Designing a minibinder for a Clostridium DUF402 protein

The surface this binder covers is mostly helical and bordered by loops, with tyrosines and nonpolar side chains lying among acidic ones. It belongs to our target, a DUF402 domain-containing protein from Clostridium.

Target sequence: MVYSNDRNKLLEMKLEKAKYLIKKLMKEQKYKYDYINYIDSQELPVDITQADTLHYSFCGVSYINELQISITFKTNHFEVLIFPHPILTDKESKKDAIIFINYVNNYIKLGRFYVDTDSFDIAWASNNISYDILEIFPDKIIKENIIEGMSYFIDISYSLSKLIKGEFNVKEACGYIDAIWDII

Starting minibinder, 68 residues: SFENMFAFVDKKADEGTIGLDEVEHYFERIPFRADEEDRDEYFEIVFEKATKAVDRDEVLALMEKYRQ

Structure prediction before any mutation:
């Protein structure tokens, strides 16, 4: 149908513009932060019914081997997922990690940490980011939905590492976060 | 605020309860949290306070790693 095809072309144009803009902005972040490395993006033919994904890698967090950044493009919005590789938690640390992440979530203003119950991975996610808003405030959107997630991981990484290794109990891990984030 | 972090580092250095792995954590935060014009100053403040308790050459090596 002609109307349906015109709408699909508009949505594809917005998606492709968003991908271009995010690639440009992420390249600028690599220039600012020597530790951000590109992983080759998976670029599939754009179709409004198919997810398209960009992947980035950040190596330079002393307690996390690698942070992976997955940016998934949907019909009219994109989503950001940031997660460690290899996974940090295991069956024994899961309970304490969930309690700690719940504490952290009370104080962060952007996105949410979670622990996946099947894989026990820790991740940070920011969802439902409009292409239109990205176009209007590109630097702000990248900072708030990608860089801030990485910054939160860096902030919690020491406590999280100590907690997983059994060197901190949950109270000690949360207390360290208080000090770092000026909660006390 | 970085002022509170600096005071915290100073306190832990005075108490002798700061280690190299914790100093590395403070250094790695600076590129992400500090404005570009403040970064060099913030690195030097952490260095000055940490070296009260942690070996100067080791702290210097860490600082240079993250300052790049």
């Amino acid at each position: 149908m002609v109307y349906s095809n015109d709408r699909n072309k508009l949505l594809e144009m917005k998606l492709e513009k968003a991908k271009y803009l995010i690639k440009k902005l992420m390249k600028e972040q690599k220039y600012k932060y020597d530790y951000i490395n590109y992983i080759d993006s998976q670029e599939l033919p754009v179709d409004i019914t198919q997810a398209d994904t960009l992947h980035y890698s950040f190596c330079g967090v002393s307690y996390i081997n690698e942070l992976q950044i997955s940016i998934t493009f949907k019909t009219n919005h994109f989503e950001v997922l940031i997660f460690p590789h290899p996974i940090l938690t295991d069956k024994e640390s899961k309970k304490d990690a969930i309690i700690f992440i719940n504490y952290v979530n009370n104080y962060i203003k952007l996105g949410r940490f979670y622990v996946d119950t099947d894989s026990f991975d820790i991740a940070w996610a920011s969802n439902n980011i409009s292409y239109d808003i990205l176009e209007i405030f590109p630097d702000k959107i990248i900072k708030e939905n990608i860089i801030e997630g990485m910054s939160y991981f860096i902030d919690i990484s020491y406590s999280l590492s100590k907690l997983i290794k059994g060197e901190f109990n949950v109270k000690e891990a949360c207390g360290y976060i208080d000090a770092i984030w000026d909660i006390i | 605020s970085f002022e509170n972090m600096f005071a915290f580092v100073d306190k832990k250095a005075d108490e002798g309860t700061i280690g190299l792995d914790e100093v590395e954590h403070y250094f790695e935060r600076i590129p992400f949290r500090a404005d570009e014009e403040d970064r060099d100053e913030y690195f030097e403040i952490v260095f000055e306070k940490a070296t009260k308790a942690v070996d100067r050459d080791e702290v210097l090596a860490l600082m240079e790693k993250y300052r790049q």

Every structure and every effect on binding here comes from computation, not experiment. At the outset, the binder's second helix makes most of the contacts, while its first helix reaches target Ala179 and Asp182. Each round mutates the template, meaning the best design so far.

Q: Do F8L, D21P, Y26K and R29M leave binding affinity intact?

A: No, predicted affinity drops. In the template, binder Phe8 meets target Ala179, while binder Asp21, Tyr26 and Arg29 make polar links to target Lys162, Tyr176 and Asp155, respectively. The variant cannot be placed reliably, but proline and methionine cannot keep the salt bridges of the residues they replace.

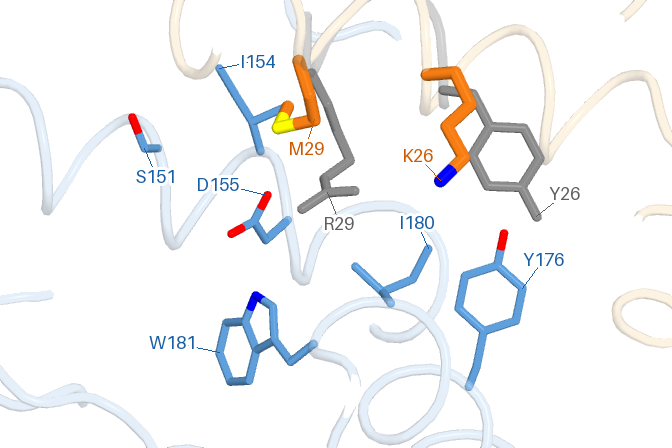
R29M and Y26K overlaid on the template's pose, with old side chains gray, new ones orange, and target residues such as Asp155 and Tyr176 blue. In every panel, a dashed line is a polar contact in that particular model; the text goes by what most predictions agree on, which may be fewer bonds.

Q: Is the E24D, Y26I, P31H, F47L variant an improvement over the template?

A: No, it's a predicted step backward. Binder Glu24, Tyr26 and Pro31 normally meet target Ser62, Tyr176 and Tyr33, while binder Phe47 has no lasting partner. Aspartate shortens the reach and isoleucine cannot hydrogen-bond through its side chain. Either may matter, though the new arrangement is uncertain.

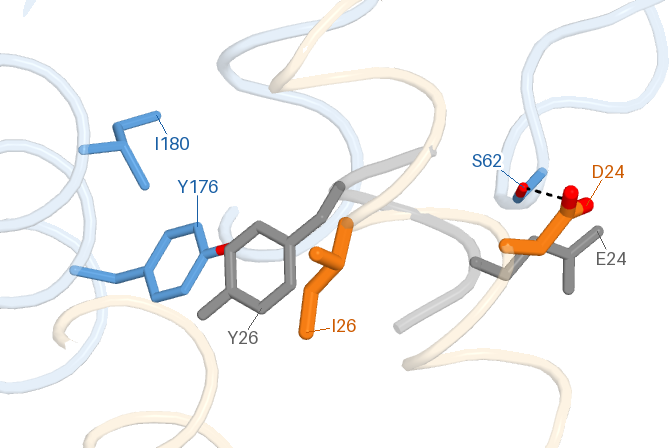
Y26I and E24D beside target Ser62, Tyr176 and Ile180.

Q: So if I introduce D21I and E22I, does binding go down?

A: Yes, it drops in the model. Binder Asp21 pairs with target Lys162, and binder Glu22 lies against target Tyr158 and Tyr176. No dependable complex emerges; perhaps isoleucines suit this patch of charge and hydroxyl groups poorly.

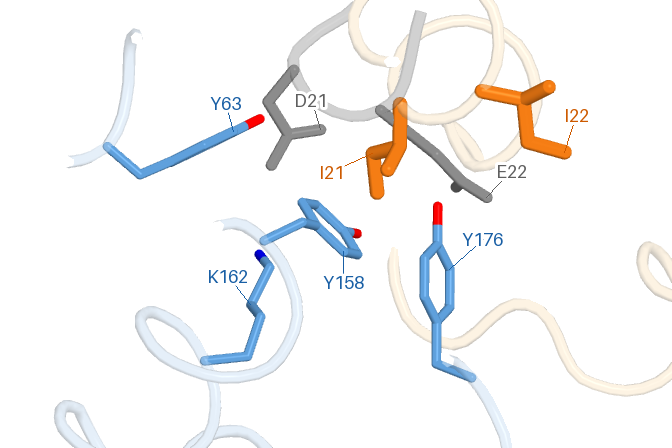
D21I and E22I overlaid on the template's pose, near target Tyr63, Tyr158 and Lys162.

Q: Does affinity survive S1L, F32D, R33K and Y66G?

A: No, computed affinity falls. Binder Phe32 nestles among target Tyr33, Phe58, Met150 and Ile154, and binder Arg33 forms salt bridges with target Glu148 and Asp155. Burying aspartate in that largely nonpolar pocket is plausibly costly, but the mutations come together and their contacts are unresolved.

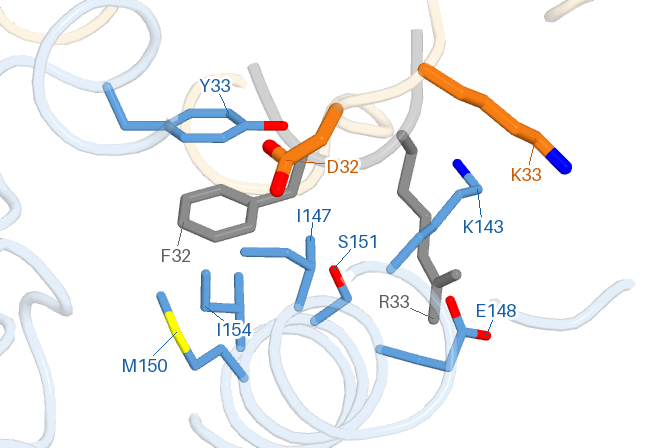
F32D and R33K overlaid on the template's pose, near target Tyr33, Glu148 and Met150.

Q: Does the F32G, R39V variant improve on the template?

A: No, it is predicted to bind less well. Binder Arg39, in the third helix, only grazes target Lys32 and Tyr33. Glycine would leave the pocket around binder Phe32 empty, which seems the likelier cause, although there is no trustworthy structure to check.

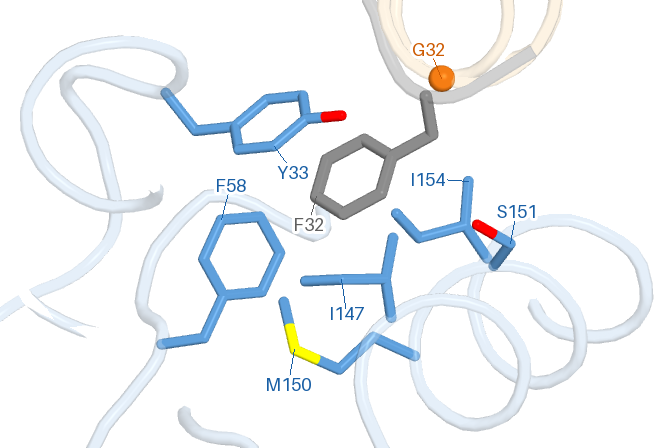
F32G overlaid on the template's pose, among target Tyr33, Phe58, Met150 and Ile154.

Q: If I introduce S1W and H25S, does binding go down?

A: Yes, predicted binding drops. The backbone of binder Ser1 hydrogen-bonds to target Asp182, and binder His25 rests against target Asp155, Tyr158 and Tyr176. Serine may be too small to replace that ring, or tryptophan too bulky at the terminus; the model leaves the placement open.

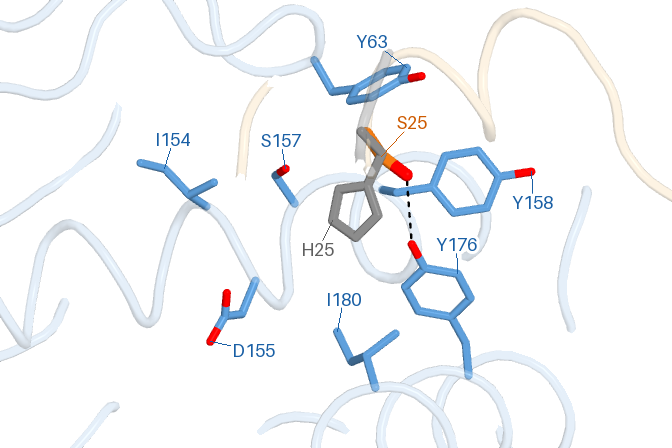
H25S beside target Asp155, Tyr158 and Tyr176.

Q: Do F8P and R29Q leave affinity intact?

A: No, modelled affinity declines. Proline may distort the first helix where binder Phe8 meets target Ala179, and glutamine lacks the charge that pairs binder Arg29 with target Asp155. Both are inferences, since the variant finds no convincing position.

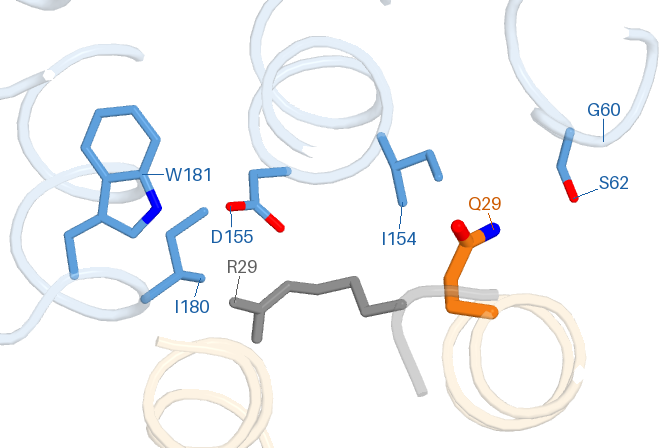
R29Q beside target Ile154, Asp155 and Ile180.

Q: Is the E28Q, P31Y variant an improvement over the template?

A: Yes, a large predicted improvement. Binder Glu28 hydrogen-bonds to the side chain and backbone of target Ser62; glutamine instead bonds to the backbones of target Gly60 and Ser62, still touching Ile154. Binder Pro31 meets target Tyr33, whereas tyrosine reaches target Ile36 and Asn37. An amide that can donate hydrogen bonds may suit this loop, and a larger ring may cover more surface, but we cannot divide the credit. Elsewhere, binder Ser1 gains backbone bonds to target Ala179 and Ile180, while binder Asp21 loses its salt bridge. Both mutations enter the template.

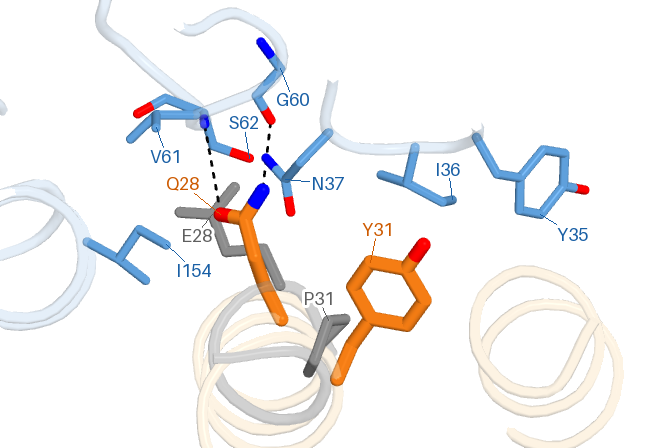
E28Q and P31Y beside target Ile36, Asn37, Gly60 and Ser62.

Q: So if I introduce Y26Q and R29G, does binding go down?

A: Yes, it drops sharply in the prediction. Binder Tyr26 now only brushes target Ile180, but binder Arg29 leans on that residue and pairs with target Asp155. Glycine offers neither bulk nor charge and tends to loosen helices, possibly explaining why no clear binding mode appears.

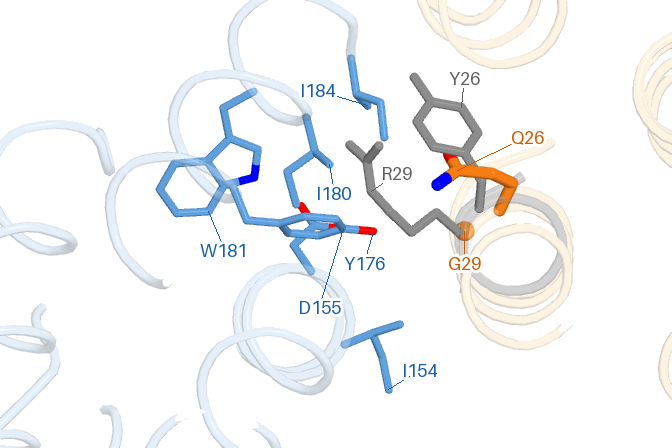
R29G and Y26Q beside target Asp155, Tyr176 and Ile180.

Q: Do F8K and E15Q leave affinity intact?

A: No, expected affinity drops. In this template binder Phe8 spreads across target Glu172, Gly175, Tyr176 and Ala179; lysine keeps only Ala179. Binder position 15 has no persistent contact before or after, so the lost aromatic surface is the more likely explanation.

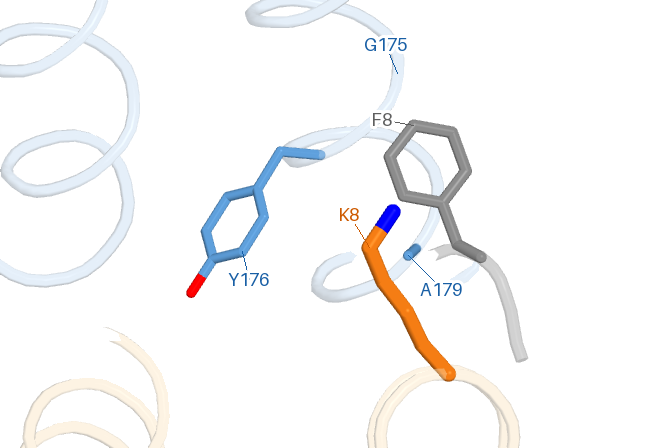
F8K near target Gly175, Tyr176 and Ala179, with the template overlaid on the new pose.

Q: Is the S1G, N4K, F8Y, V54L variant better than the template?

A: No, it's a large step backward in the model. Binder Gly1 and Lys4 lose their predecessors' hydrogen bonds to target Asp182, although the lysine gains one to the backbone of target Ile183. Binder Tyr8 keeps target Tyr176 and Ala179 but leaves Glu172 and Gly175, and binder Lys12 loses its salt bridge to target Glu172. Binder position 54 stays out of the interface. Together, these changes suggest a looser hold by the first helix.

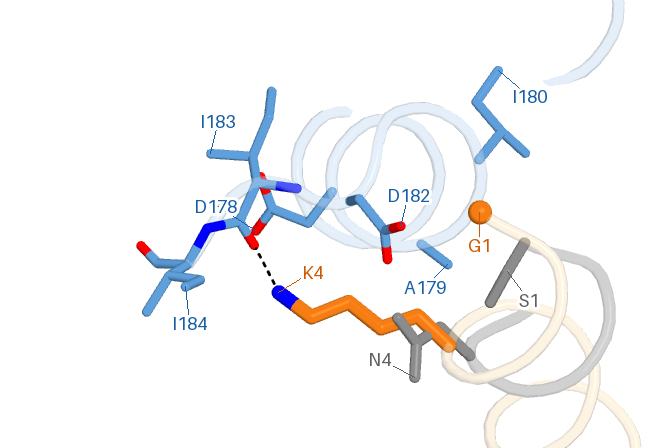
S1G and N4K beside target Ala179, Asp182 and Ile183.

Q: If I introduce F8D and R29A, does binding go down?

A: Yes, computed binding falls steeply. Aspartate would put negative charge where binder Phe8 meets target Glu172, and alanine removes the salt bridge from binder Arg29 to target Asp155. Either could hurt, but the resulting complex is too uncertain to interpret.

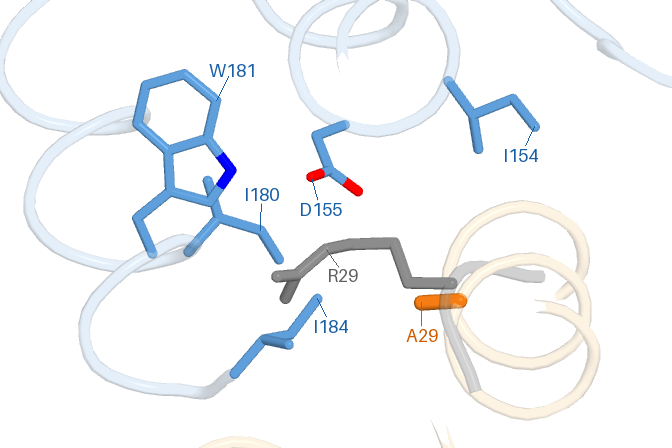
R29A beside target Asp155, Ile180 and Trp181.

Q: Do Y66F and Q68A preserve affinity?

A: No, predicted affinity drops a long way. Near the binder's C-terminus, Tyr66 touches target Ile36, and binder Gln68 hydrogen-bonds to target Tyr35. Neither replacement holds a contact, and binder Arg33 also loses its salt bridge to target Glu148. The polar groups may help seat this end of the template.

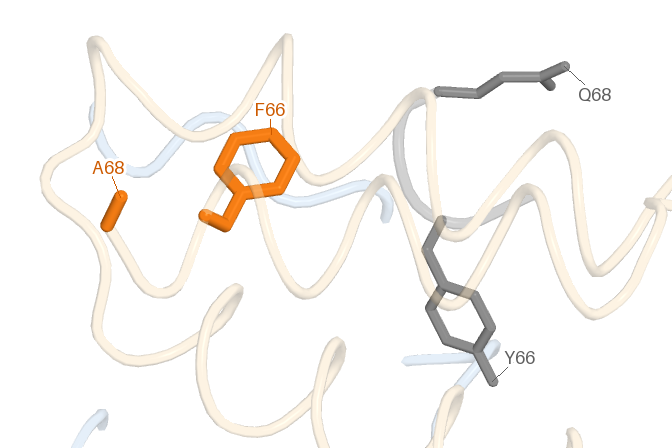
Q68A and Y66F with the template overlaid on the new pose and no target residue near enough to draw.

Q: Is the E22F, Y26F, F32V, Q68R variant an improvement?

A: No, it is predicted to be far worse. Binder Glu22 and Gln68 normally hydrogen-bond to target Tyr158 and Tyr35, while binder Tyr26 makes little contact. Valine is probably too short for the pocket that binder Phe32 fills, but without a reliable structure we cannot separate that from the polar changes.

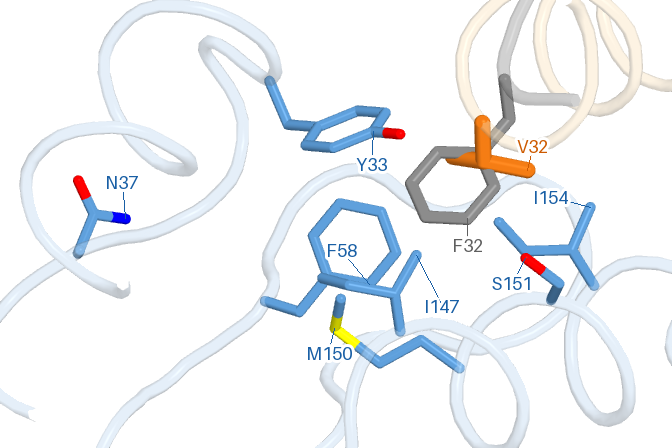
F32V among target Tyr33, Phe58, Ile147 and Met150.

Q: So if I introduce F8R and D21W, does binding go down?

A: Yes, modelled binding drops greatly. Binder Asp21 only skims target Tyr63 and Tyr158 here, whereas binder Phe8 lies along the target helix bearing Tyr176 and Ala179. Arginine may replace that ring poorly, or tryptophan may crowd its neighbours; where either settles is unclear.

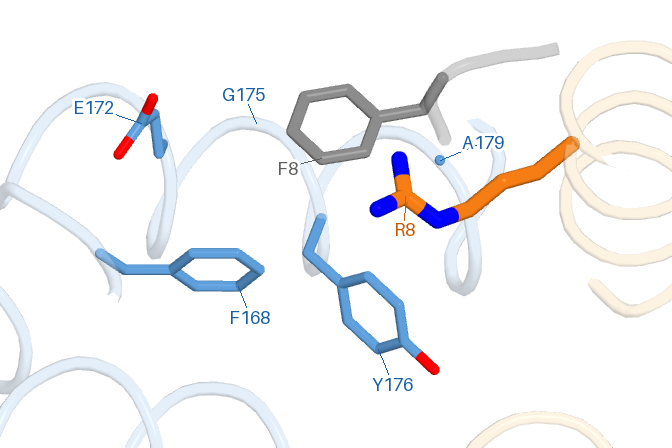
F8R overlaid on the template's pose, near target Glu172, Tyr176 and Ala179.

Q: Do N4K, F8Y, Y26M and K49M leave affinity where it is?

A: No, predicted affinity actually increases, and by a lot. Binder Asn4 touches target Ala179 and bonds to Asp182; lysine reaches the backbone of target Asp178, lies against Ile180 and bonds to Asp182 through its own backbone. Binder Tyr8 trades target Glu172 and Gly175 for Ile180, keeping Tyr176 and Ala179. Binder Met26 settles against target Tyr176, where tyrosine had only brushed Ile180. Binder position 49 makes no lasting contact either way.

Recall that N4K and F8Y fare badly alongside S1G and V54L, so context matters. Flexible methionine may let the first helix sit differently, but no round tests it alone. All four mutations enter the template.

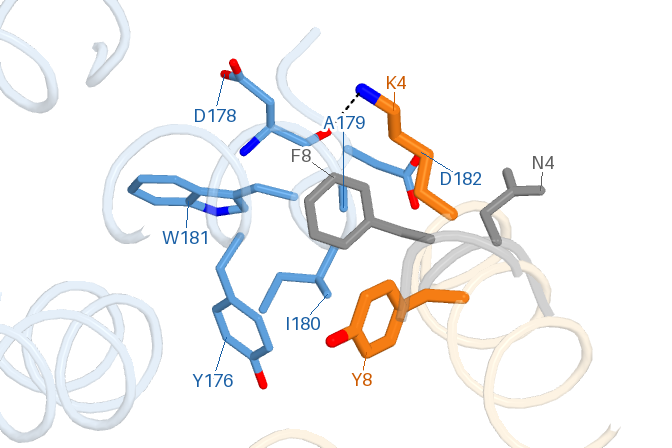
N4K and F8Y near target Tyr176, Asp178, Ile180 and Asp182, with the previous template overlaid on the new pose.

Q: Is the K4N, H25F variant an improvement over the template?

A: No, it's a predicted step backward. Binder His25 hydrogen-bonds to target Tyr176 and the backbones of Ile154 and Asp155. Phenylalanine fits against the surrounding residues but makes none of those bonds, and binder Met26 loses target Tyr176. Binder Asn4 still bonds to target Trp181 and Asp182, so losing histidine's polar ring seems the likelier cost.

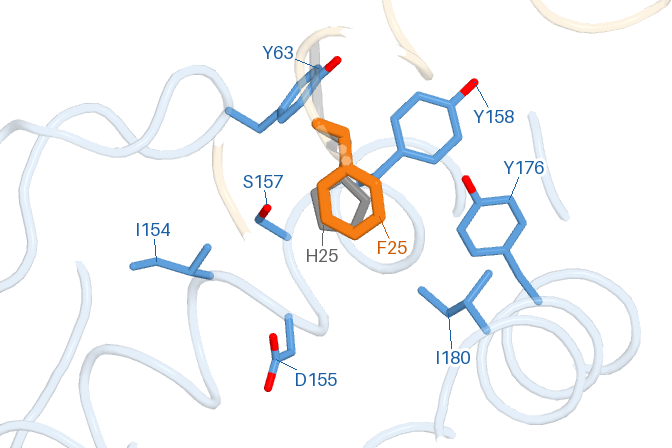
H25F beside target Tyr63, Asp155, Tyr158 and Tyr176.

Q: If I introduce K4Y and R29L, does binding go down?

A: Yes, it drops heavily in the model. Binder Leu29 still touches target Asp155 and Ile180 but lacks arginine's salt bridge. Binder Tyr4 lies against target Ala179, Trp181 and Asp182 without lysine's hydrogen bonds. Surface contact alone apparently does not replace these polar links.

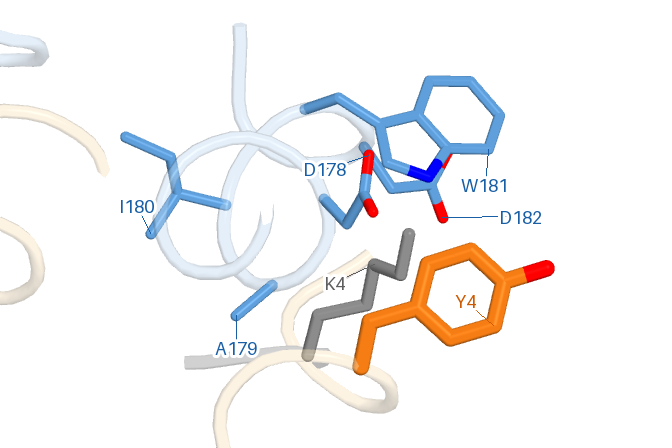
K4Y beside target Asp178, Ala179, Trp181 and Asp182.

The best design overall carries N4K, F8Y, Y26M, E28Q, P31Y and K49M. It is predicted to bind far better than the start, and its interface is modelled with confidence.

Final sequence: SFEKMFAYVDKKADEGTIGLDEVEHMFQRIYFRADEEDRDEYFEIVFEMATKAVDRDEVLALMEKYRQ

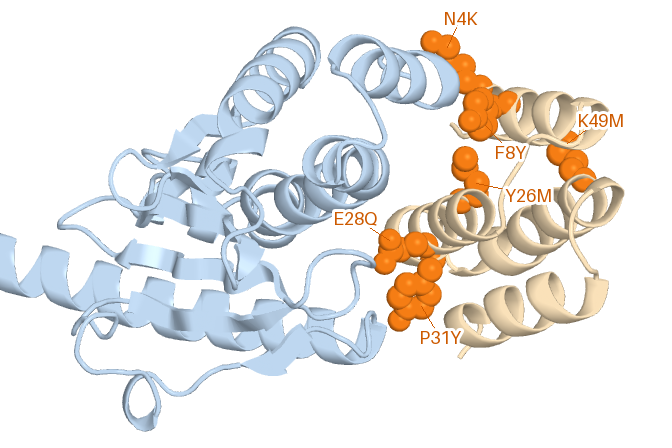
The whole final complex, with the target pale blue, the binder pale orange and side chains that differ from the start as orange spheres.

What, then, does this target want? Since mutations always come in groups, each preference is an inference. Along the binder's second helix, the predictions favor Phe32 in the pocket lined by target Tyr33, Phe58, Ile147, Met150 and Ile154. They favor binder Arg29 and Arg33 facing the acidic patch of target Asp155 and Glu148, and a hydrogen-bonding ring, binder His25, beside target Tyr158 and Tyr176. The pairing of an amide at binder position 28 with tyrosine at 31 suits the target loops around Gly60 and Tyr35.

Toward the target's C-terminus, the predictions favor an aromatic ring at binder position 8, with binder Lys4 and Tyr8 succeeding in the company of Met26 and Met49. They disfavor combinations that shrink or charge binder Phe32, neutralize Arg29, put charge or proline at position 8, make Asp21 and Glu22 nonpolar, or strip the polar groups from Tyr66 and Gln68.